Substitutions in a minibinder against a Nocardia DUF397 protein

The binder covered a mostly helical surface of a DUF397 domain-containing protein from Nocardia, where valine and leucine side chains lay among acidic and basic ones, with loops adjoining.

Target sequence: MSTRFYKSSYSGANNSCVEVAHRSDGVLIQDSKYTGNRSSQPRIRVARSEWPSVLDLAVSRRSGRVGDLTVDVASDGSSILTGPSEAGDKVTLHYTPTEWDAFAKGVVDGEFDLR

Starting binder, 94 residues: NKEEEREEEVLREAREILEKAYRALYILRRLREKSSGKGPSPAFEFTKAFIMFLLGLLSSEKELRRVLRKKGLEEEMKEEIRSIKKKVKKIEAQ

This is the structural model for those sequences.
Amino acid sequence: MSTRFYKSSYSGANNSCVEVAHRSDGVLIQDSKYTGNRSSQPRIRVARSEWPSVLDLAVSRRSGRVGDLTVDVASDGSSILTGPSEAGDKVTLHYTPTEWDAFAKGVVDGEFDLR
Amino acid sequence: NKEEEREEEVLREAREILEKAYRALYILRRLREKSSGKGPSPAFEFTKAFIMFLLGLLSSEKELRRVLRKKGLEEEMKEEIRSIKKKVKKIEAQ
């Protein structure tokens, strides 16, 4: 089954962004800035039951933890997400203030609600 | 300098107000979903009024407008306020 990533409508066509894919076994998060081997691209997997709490946290613009996912938001609005990959490895994703802001605005509009 | 410090504080306060408006907008959407098929709840009406109050603060603050104009951000803020108002109406119509 192919995995389809998408980004917030608040991200410009040429802008780097938070990318999300919904699967039956979890929600995947990745970084469009990644330029390495696509088969090795780091992805954080979040349990579907925990995803609504992740969305709440993103809207709050605060740091916090949901299950095994940690979201650290700096004073400038940049963020660092740390959590497990599908294989269980620790993954760290870095987002600029603009990228995280676009994601949060998309969340407000319901763009990242569970499917 | 003292003027630059004031300008930075004004912008920080405006950003905090804007962030509160976005969080309230998310709450408004969630409240609308819970009341699907029913009239608006008191919580919905209060949250809507709170959003409009926050946007009013951003629209009417003279020092903020001066600083936004100086920084070339005035039109961006106006558009963001209009966008939030449009989202409130869209949620209300659902």

All structures and binding outcomes described here were computational predictions, and none was measured.

On the target, one helical stretch presented Asp56, Val59 and Ser60, and another presented Lys105, Val107, Val108 and Asp109. Loops supplied Tyr10, Arg61 and Asp113. The starting binder laid helix 1, from Glu19 to Glu33, across this surface, while Glu80 and Lys87 reached it from helix 4. Each step was made on the current lead, meaning the best design up to that point, and every substitution was in the binder.

1. Introducing E80Q was predicted to lower binding to the target. Binder Glu80, on helix 4, had formed a salt bridge with target Lys105. Glutamine has a similar length but no charge, so losing that attraction was a plausible cause, although the variant could not be placed reliably on the target. The starting design remained the current lead.

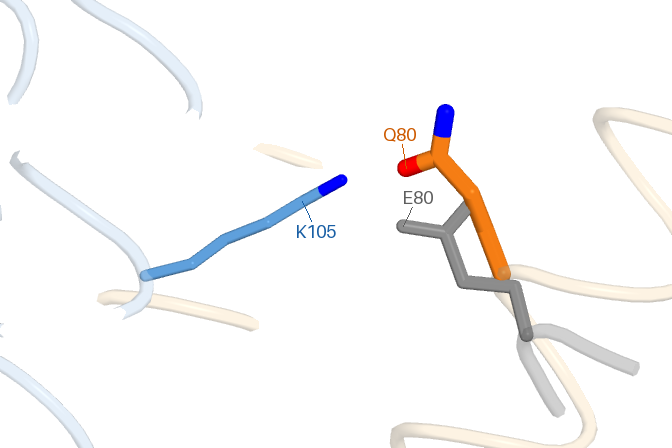
E80Q beside target Lys105, with the old side chain in gray, the new one in orange and the target residue in blue. Each close-up shows one of several predicted models, with close polar atoms joined by dashes; the text goes by what most predictions agree on, which may be fewer bonds.

2. Variant E80W showed a loss in computed affinity. Tryptophan put a bulky, neutral ring where the carboxylate had paired with target Lys105. The missing charge may again have mattered, but the modelled complex was too uncertain to show what the ring did. Glu80 was kept.

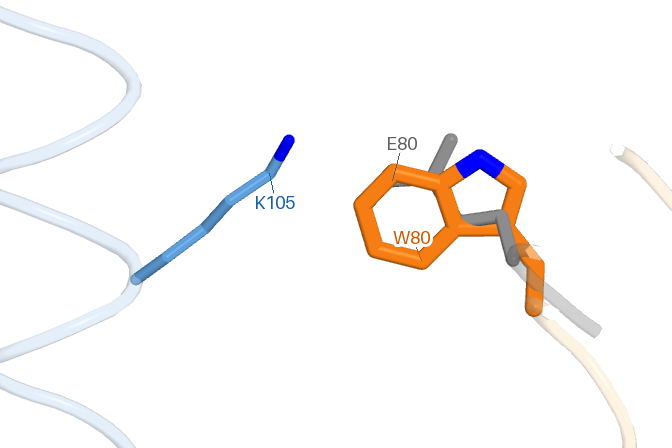
E80W beside target Lys105.

3. Relative to the current lead, R23F made the predicted interaction much stronger. Binder Arg23, on helix 1, had rested against target Val59 and Ser60, and Phe23 met the same residues. With the partners unchanged, the gain probably came from a nonpolar ring suiting the valine better than a flexible, charged side chain did. This variant became the current lead.

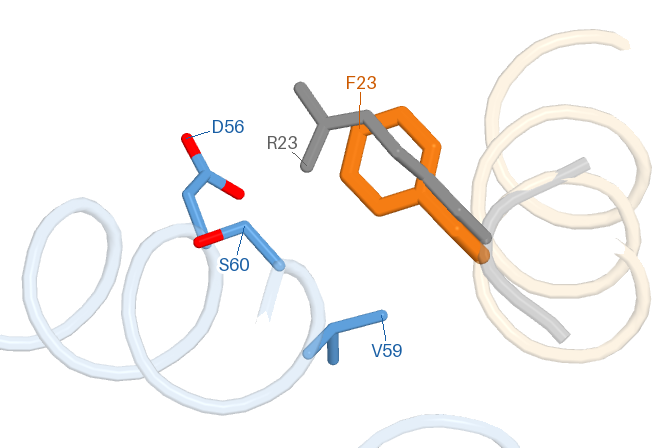
R23F with target Asp56, Val59 and Ser60.

4. Bearing the V10I and E19Y substitutions, the binder was predicted to bind more strongly. Both lay on helix 1, where position 10 made no consistent target contact as either valine or isoleucine. Glu19 had lain against target Arg61 and, in the current lead, formed a salt bridge with it. Tyr19 kept the packing without the bridge, and binder Arg29 lost its hydrogen bond to the backbone of target Val107. An aromatic ring can sit favorably against arginine, which may have outweighed these losses, but neither substitution was tested alone. Both were carried forward.

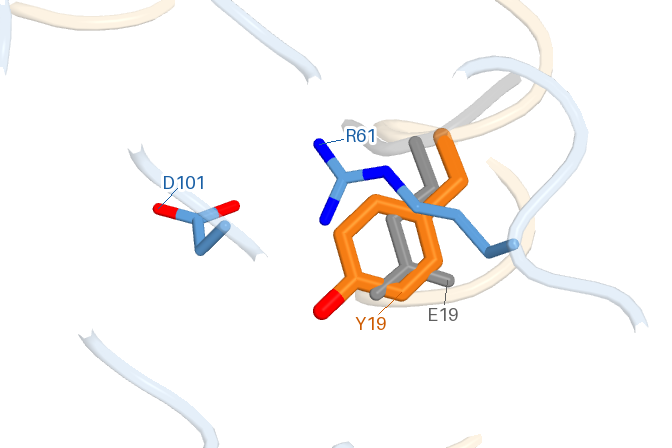
E19Y with target Arg61 and Asp101.

5. Taken together, R30F and K85Y appeared to disfavor binding strongly in the prediction. Binder Arg30, on helix 1, had made a salt bridge with target Asp56, whereas Lys85, on helix 4, had no lasting contact. Removing the bridge was the likelier cause, but the effects were not separated and the variant had no dependable binding geometry. Neither substitution was kept.

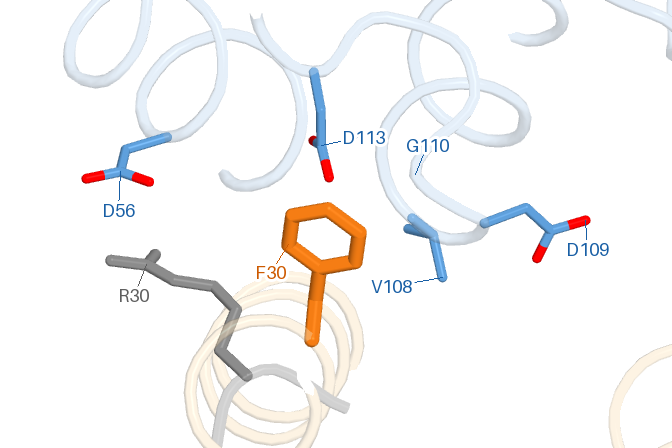
R30F, with the variant laid onto the earlier design's pose, near target Asp56, Val108, Asp109 and Asp113.

6. Versus the current lead, E61S was predicted to bind better. Binder position 61 lay in a loop, and neither glutamate nor serine there engaged the target consistently, so the contacts did not explain the gain. Ser61 joined the current lead.

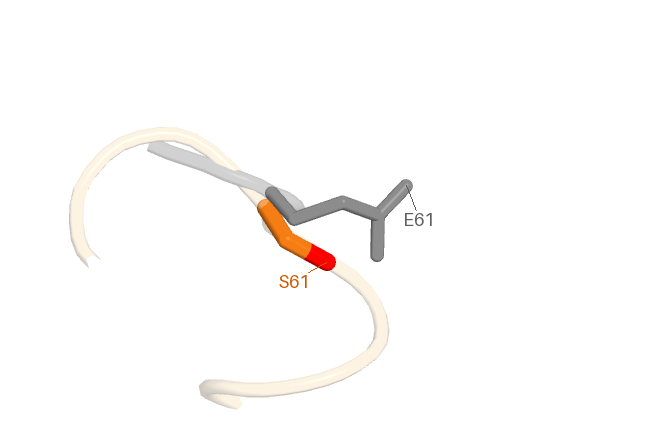
E61S, with no target residue close enough to be drawn.

7. Introducing E80S lowered predicted binding. The salt bridge from binder Glu80 to target Lys105 disappeared, and Ser80 made no stable contact in its place. Serine presumably lacked both the reach and the charge to hold the lysine. The current lead was unchanged.

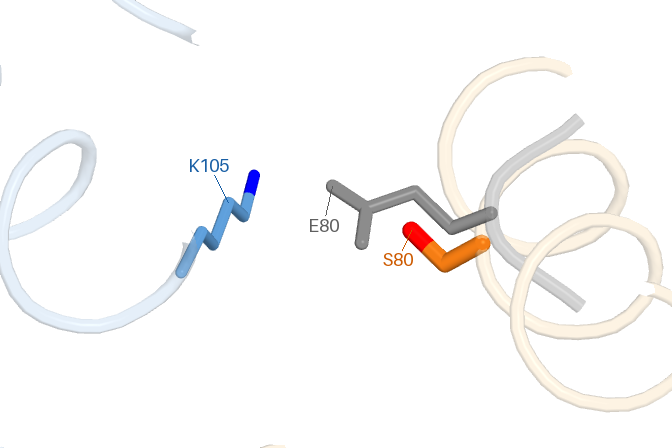
E80S beside target Lys105.

8. The variant with Y22V and E80D showed a large loss in modelled affinity. Binder Tyr22, on helix 1, had covered target Lys105 and Val108, but Val22 reached only Val108. Aspartate at position 80 kept the negative charge yet lost the salt bridge, probably because it is one methylene shorter than glutamate. Target Lys105 thus lost both partners at once, and the cost could not be divided between them. The pair was dropped.

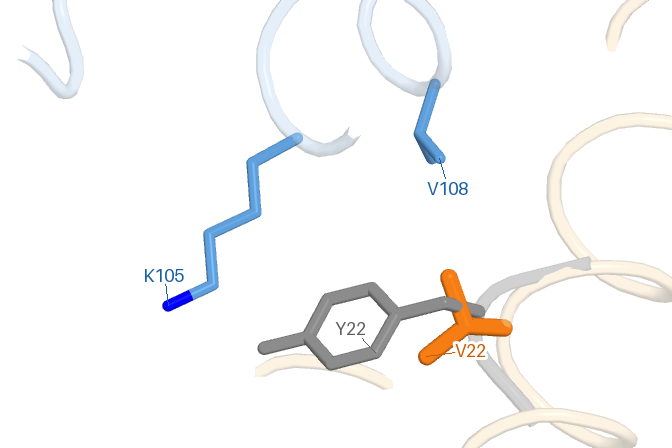
Y22V with target Lys105 and Val108.

9. Relative to the current lead, F23R made the computed interaction weaker. The restored arginine still lay against target Val59 and Ser60, and it even added a salt bridge to Asp56. That charge pair apparently did not make up for losing the ring's nonpolar contact. Phe23 stayed.

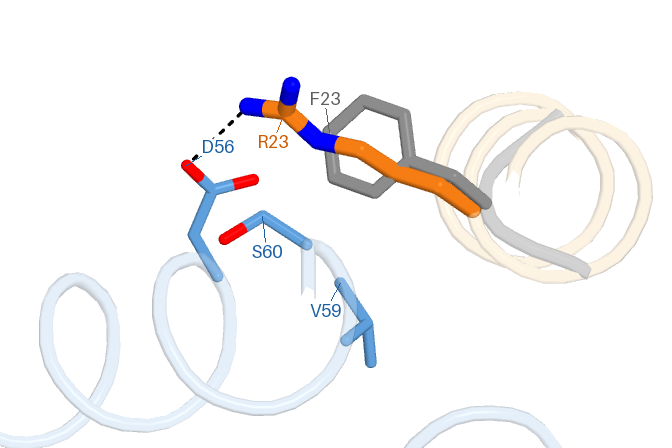
F23R with target Asp56, Val59 and Ser60.

10. Bearing the F23W substitution, the binder was expected to bind with about the same strength. Trp23 retained the contact with target Val59 but gave up the one with Ser60. This suggested that covering the valine with an aromatic ring was what counted, and that a larger ring added little. The current lead kept phenylalanine.

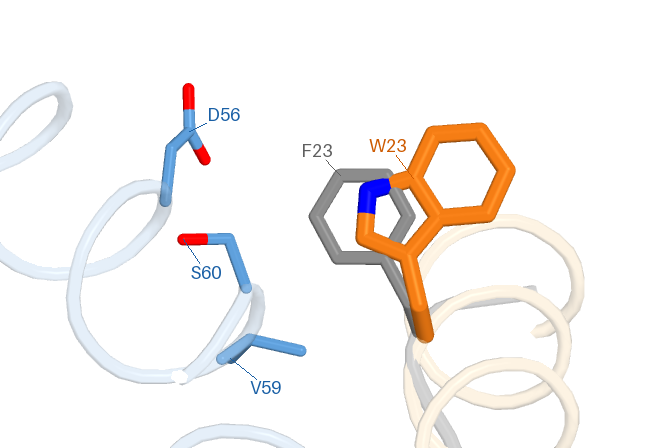
F23W with target Asp56, Val59 and Ser60.

11. Taken on its own, Y26R appeared to disfavor modelled binding heavily. Binder Tyr26, on helix 1, had hydrogen-bonded to target Asp56 and nestled against Asp56, Val59, Val107 and Val108. Arg26 formed salt bridges with Asp56 and Asp113, touched Leu55 and Val107, and hydrogen-bonded to the Val107 backbone, but no longer met Val59 or Val108. Nearby, binder Phe23 gained contact with target Asp56, while binder Tyr22 came away from target Lys105. The new polar contacts seemed a poor exchange for a ring seated among valines, and Tyr26 was retained.

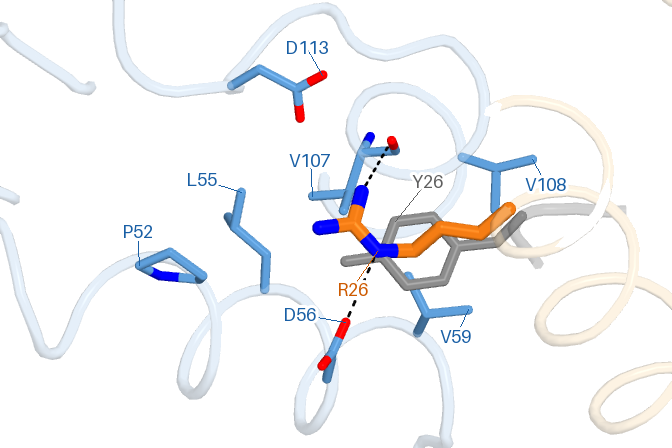
Y26R with target Leu55, Asp56, Val59, Val107, Val108 and Asp113.

12. Versus the current lead, R29H was predicted to bind far worse. Binder Arg29, on helix 1, had donated a hydrogen bond to the backbone of target Val108, lain along Asp109 and formed a salt bridge with Asp113. His29 only grazed Val108 and Asp109. Being shorter and mostly neutral, histidine probably could not span this acidic patch or complement its charge. Arg29 was kept.

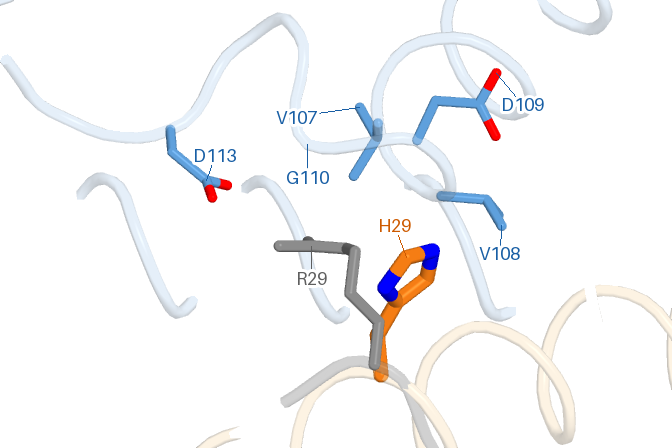
R29H with target Val107, Val108, Asp109, Gly110 and Asp113.

13. Introducing F53Y left predicted binding essentially intact. Binder position 53, on helix 2, had no persistent target contact with either ring, so the added hydroxyl presumably had little to act on at the interface. The substitution was not adopted.

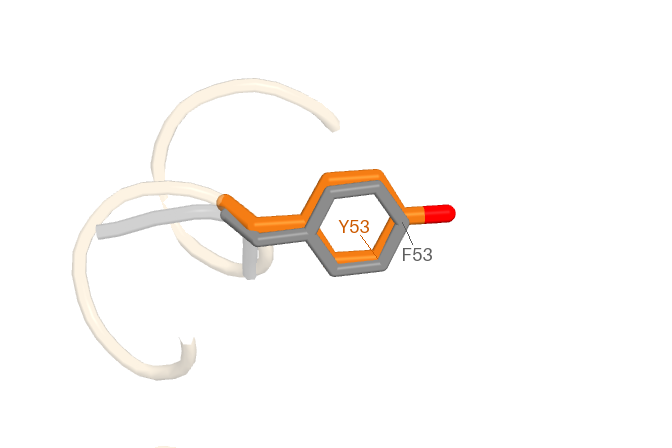
F53Y, with no target residue near enough to be shown.

14. The variant with Y26W and R29N showed a large loss in computed affinity. It could not be positioned with confidence, leaving its new contacts unknown. Tryptophan may have fitted poorly among the target valines that binder Tyr26 had covered, and asparagine lacked the length and charge with which Arg29 had engaged target Asp113. Either or both could have been responsible, and neither was kept.

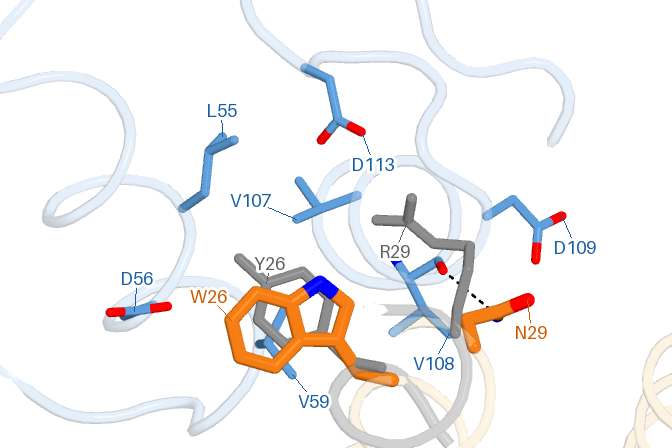
Y26W and R29N with target Asp56, Val59, Val107, Val108, Asp109 and Asp113.

15. Relative to the current lead, Y26F with E80Q made the predicted interaction weaker. Binder Phe26 preserved the tyrosine's packing and also touched target Leu55, but had no hydroxyl to bond with Asp56. Binder Gln80 met target Lys105 through a hydrogen bond in place of the salt bridge. Because E80Q alone had been unfavorable in the starting design, this result did not establish that the Tyr26 hydroxyl was needed. The current lead stood.

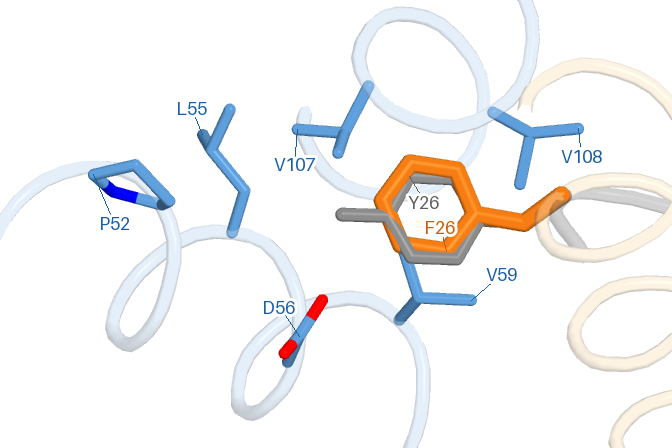
Y26F with target Pro52, Leu55, Asp56, Val59, Val107 and Val108.

16. Bearing L25Y and R29Y, the binder was predicted to bind much less strongly. On helix 1, Tyr25 leaned on target Val108 as Leu25 had, while Tyr29 held none of arginine's contacts with Val108, Asp109 and Asp113. Binder Glu33 was no longer close to the like-charged target Asp113, but any relief was insufficient. Losing Arg29 was the likelier cause, given step 12, though L25Y was never tested alone. Both were discarded.

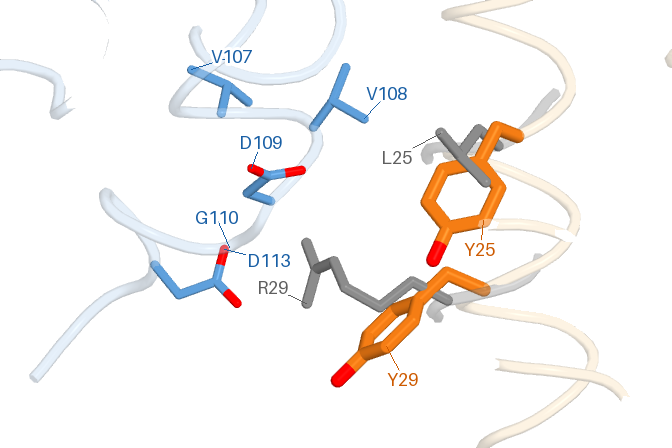
R29Y and L25Y with target Val107, Val108, Asp109, Gly110 and Asp113.

The best design overall was the one from step 6, carrying V10I, E19Y, R23F and E61S. It was predicted to bind far better than the starting design, and its interface was modelled with confidence.

Final binder: NKEEEREEEILREAREILYKAYFALYILRRLREKSSGKGPSPAFEFTKAFIMFLLGLLSSSKELRRVLRKKGLEEEMKEEIRSIKKKVKKIEAQ

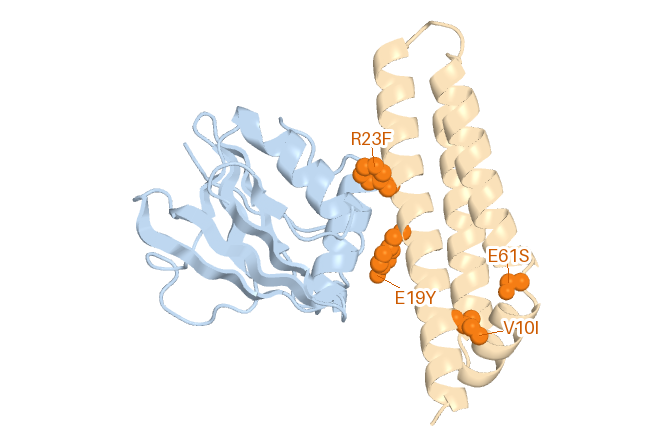
The whole final complex, with the target in pale blue, the binder in pale orange and the side chains that differ from the start as orange spheres.

Against this target, the predictions favored an aromatic face on binder helix 1, supported by long charged side chains. Position 23 did best with phenylalanine or tryptophan over target Val59, and position 26 with tyrosine among Val59, Val107 and Val108. Binder Arg29 suited the acidic patch at target Asp109 and Asp113, and binder Glu80 had the charge and reach for target Lys105.

Support for binder Tyr19 against target Arg61, Tyr22 against Lys105 and Val108, and Arg30 against Asp56 came only from paired substitutions. Binder Leu25 on target Val108 and binder Lys87, which bonded to target Tyr10 and Asp109 in the final model, were never varied alone. Binder Ser61 was favored for no evident reason at the interface.

The predictions argued against arginine at positions 23 and 26, even where it added salt bridges, and against shortening or neutralizing the side chains at positions 29 and 80.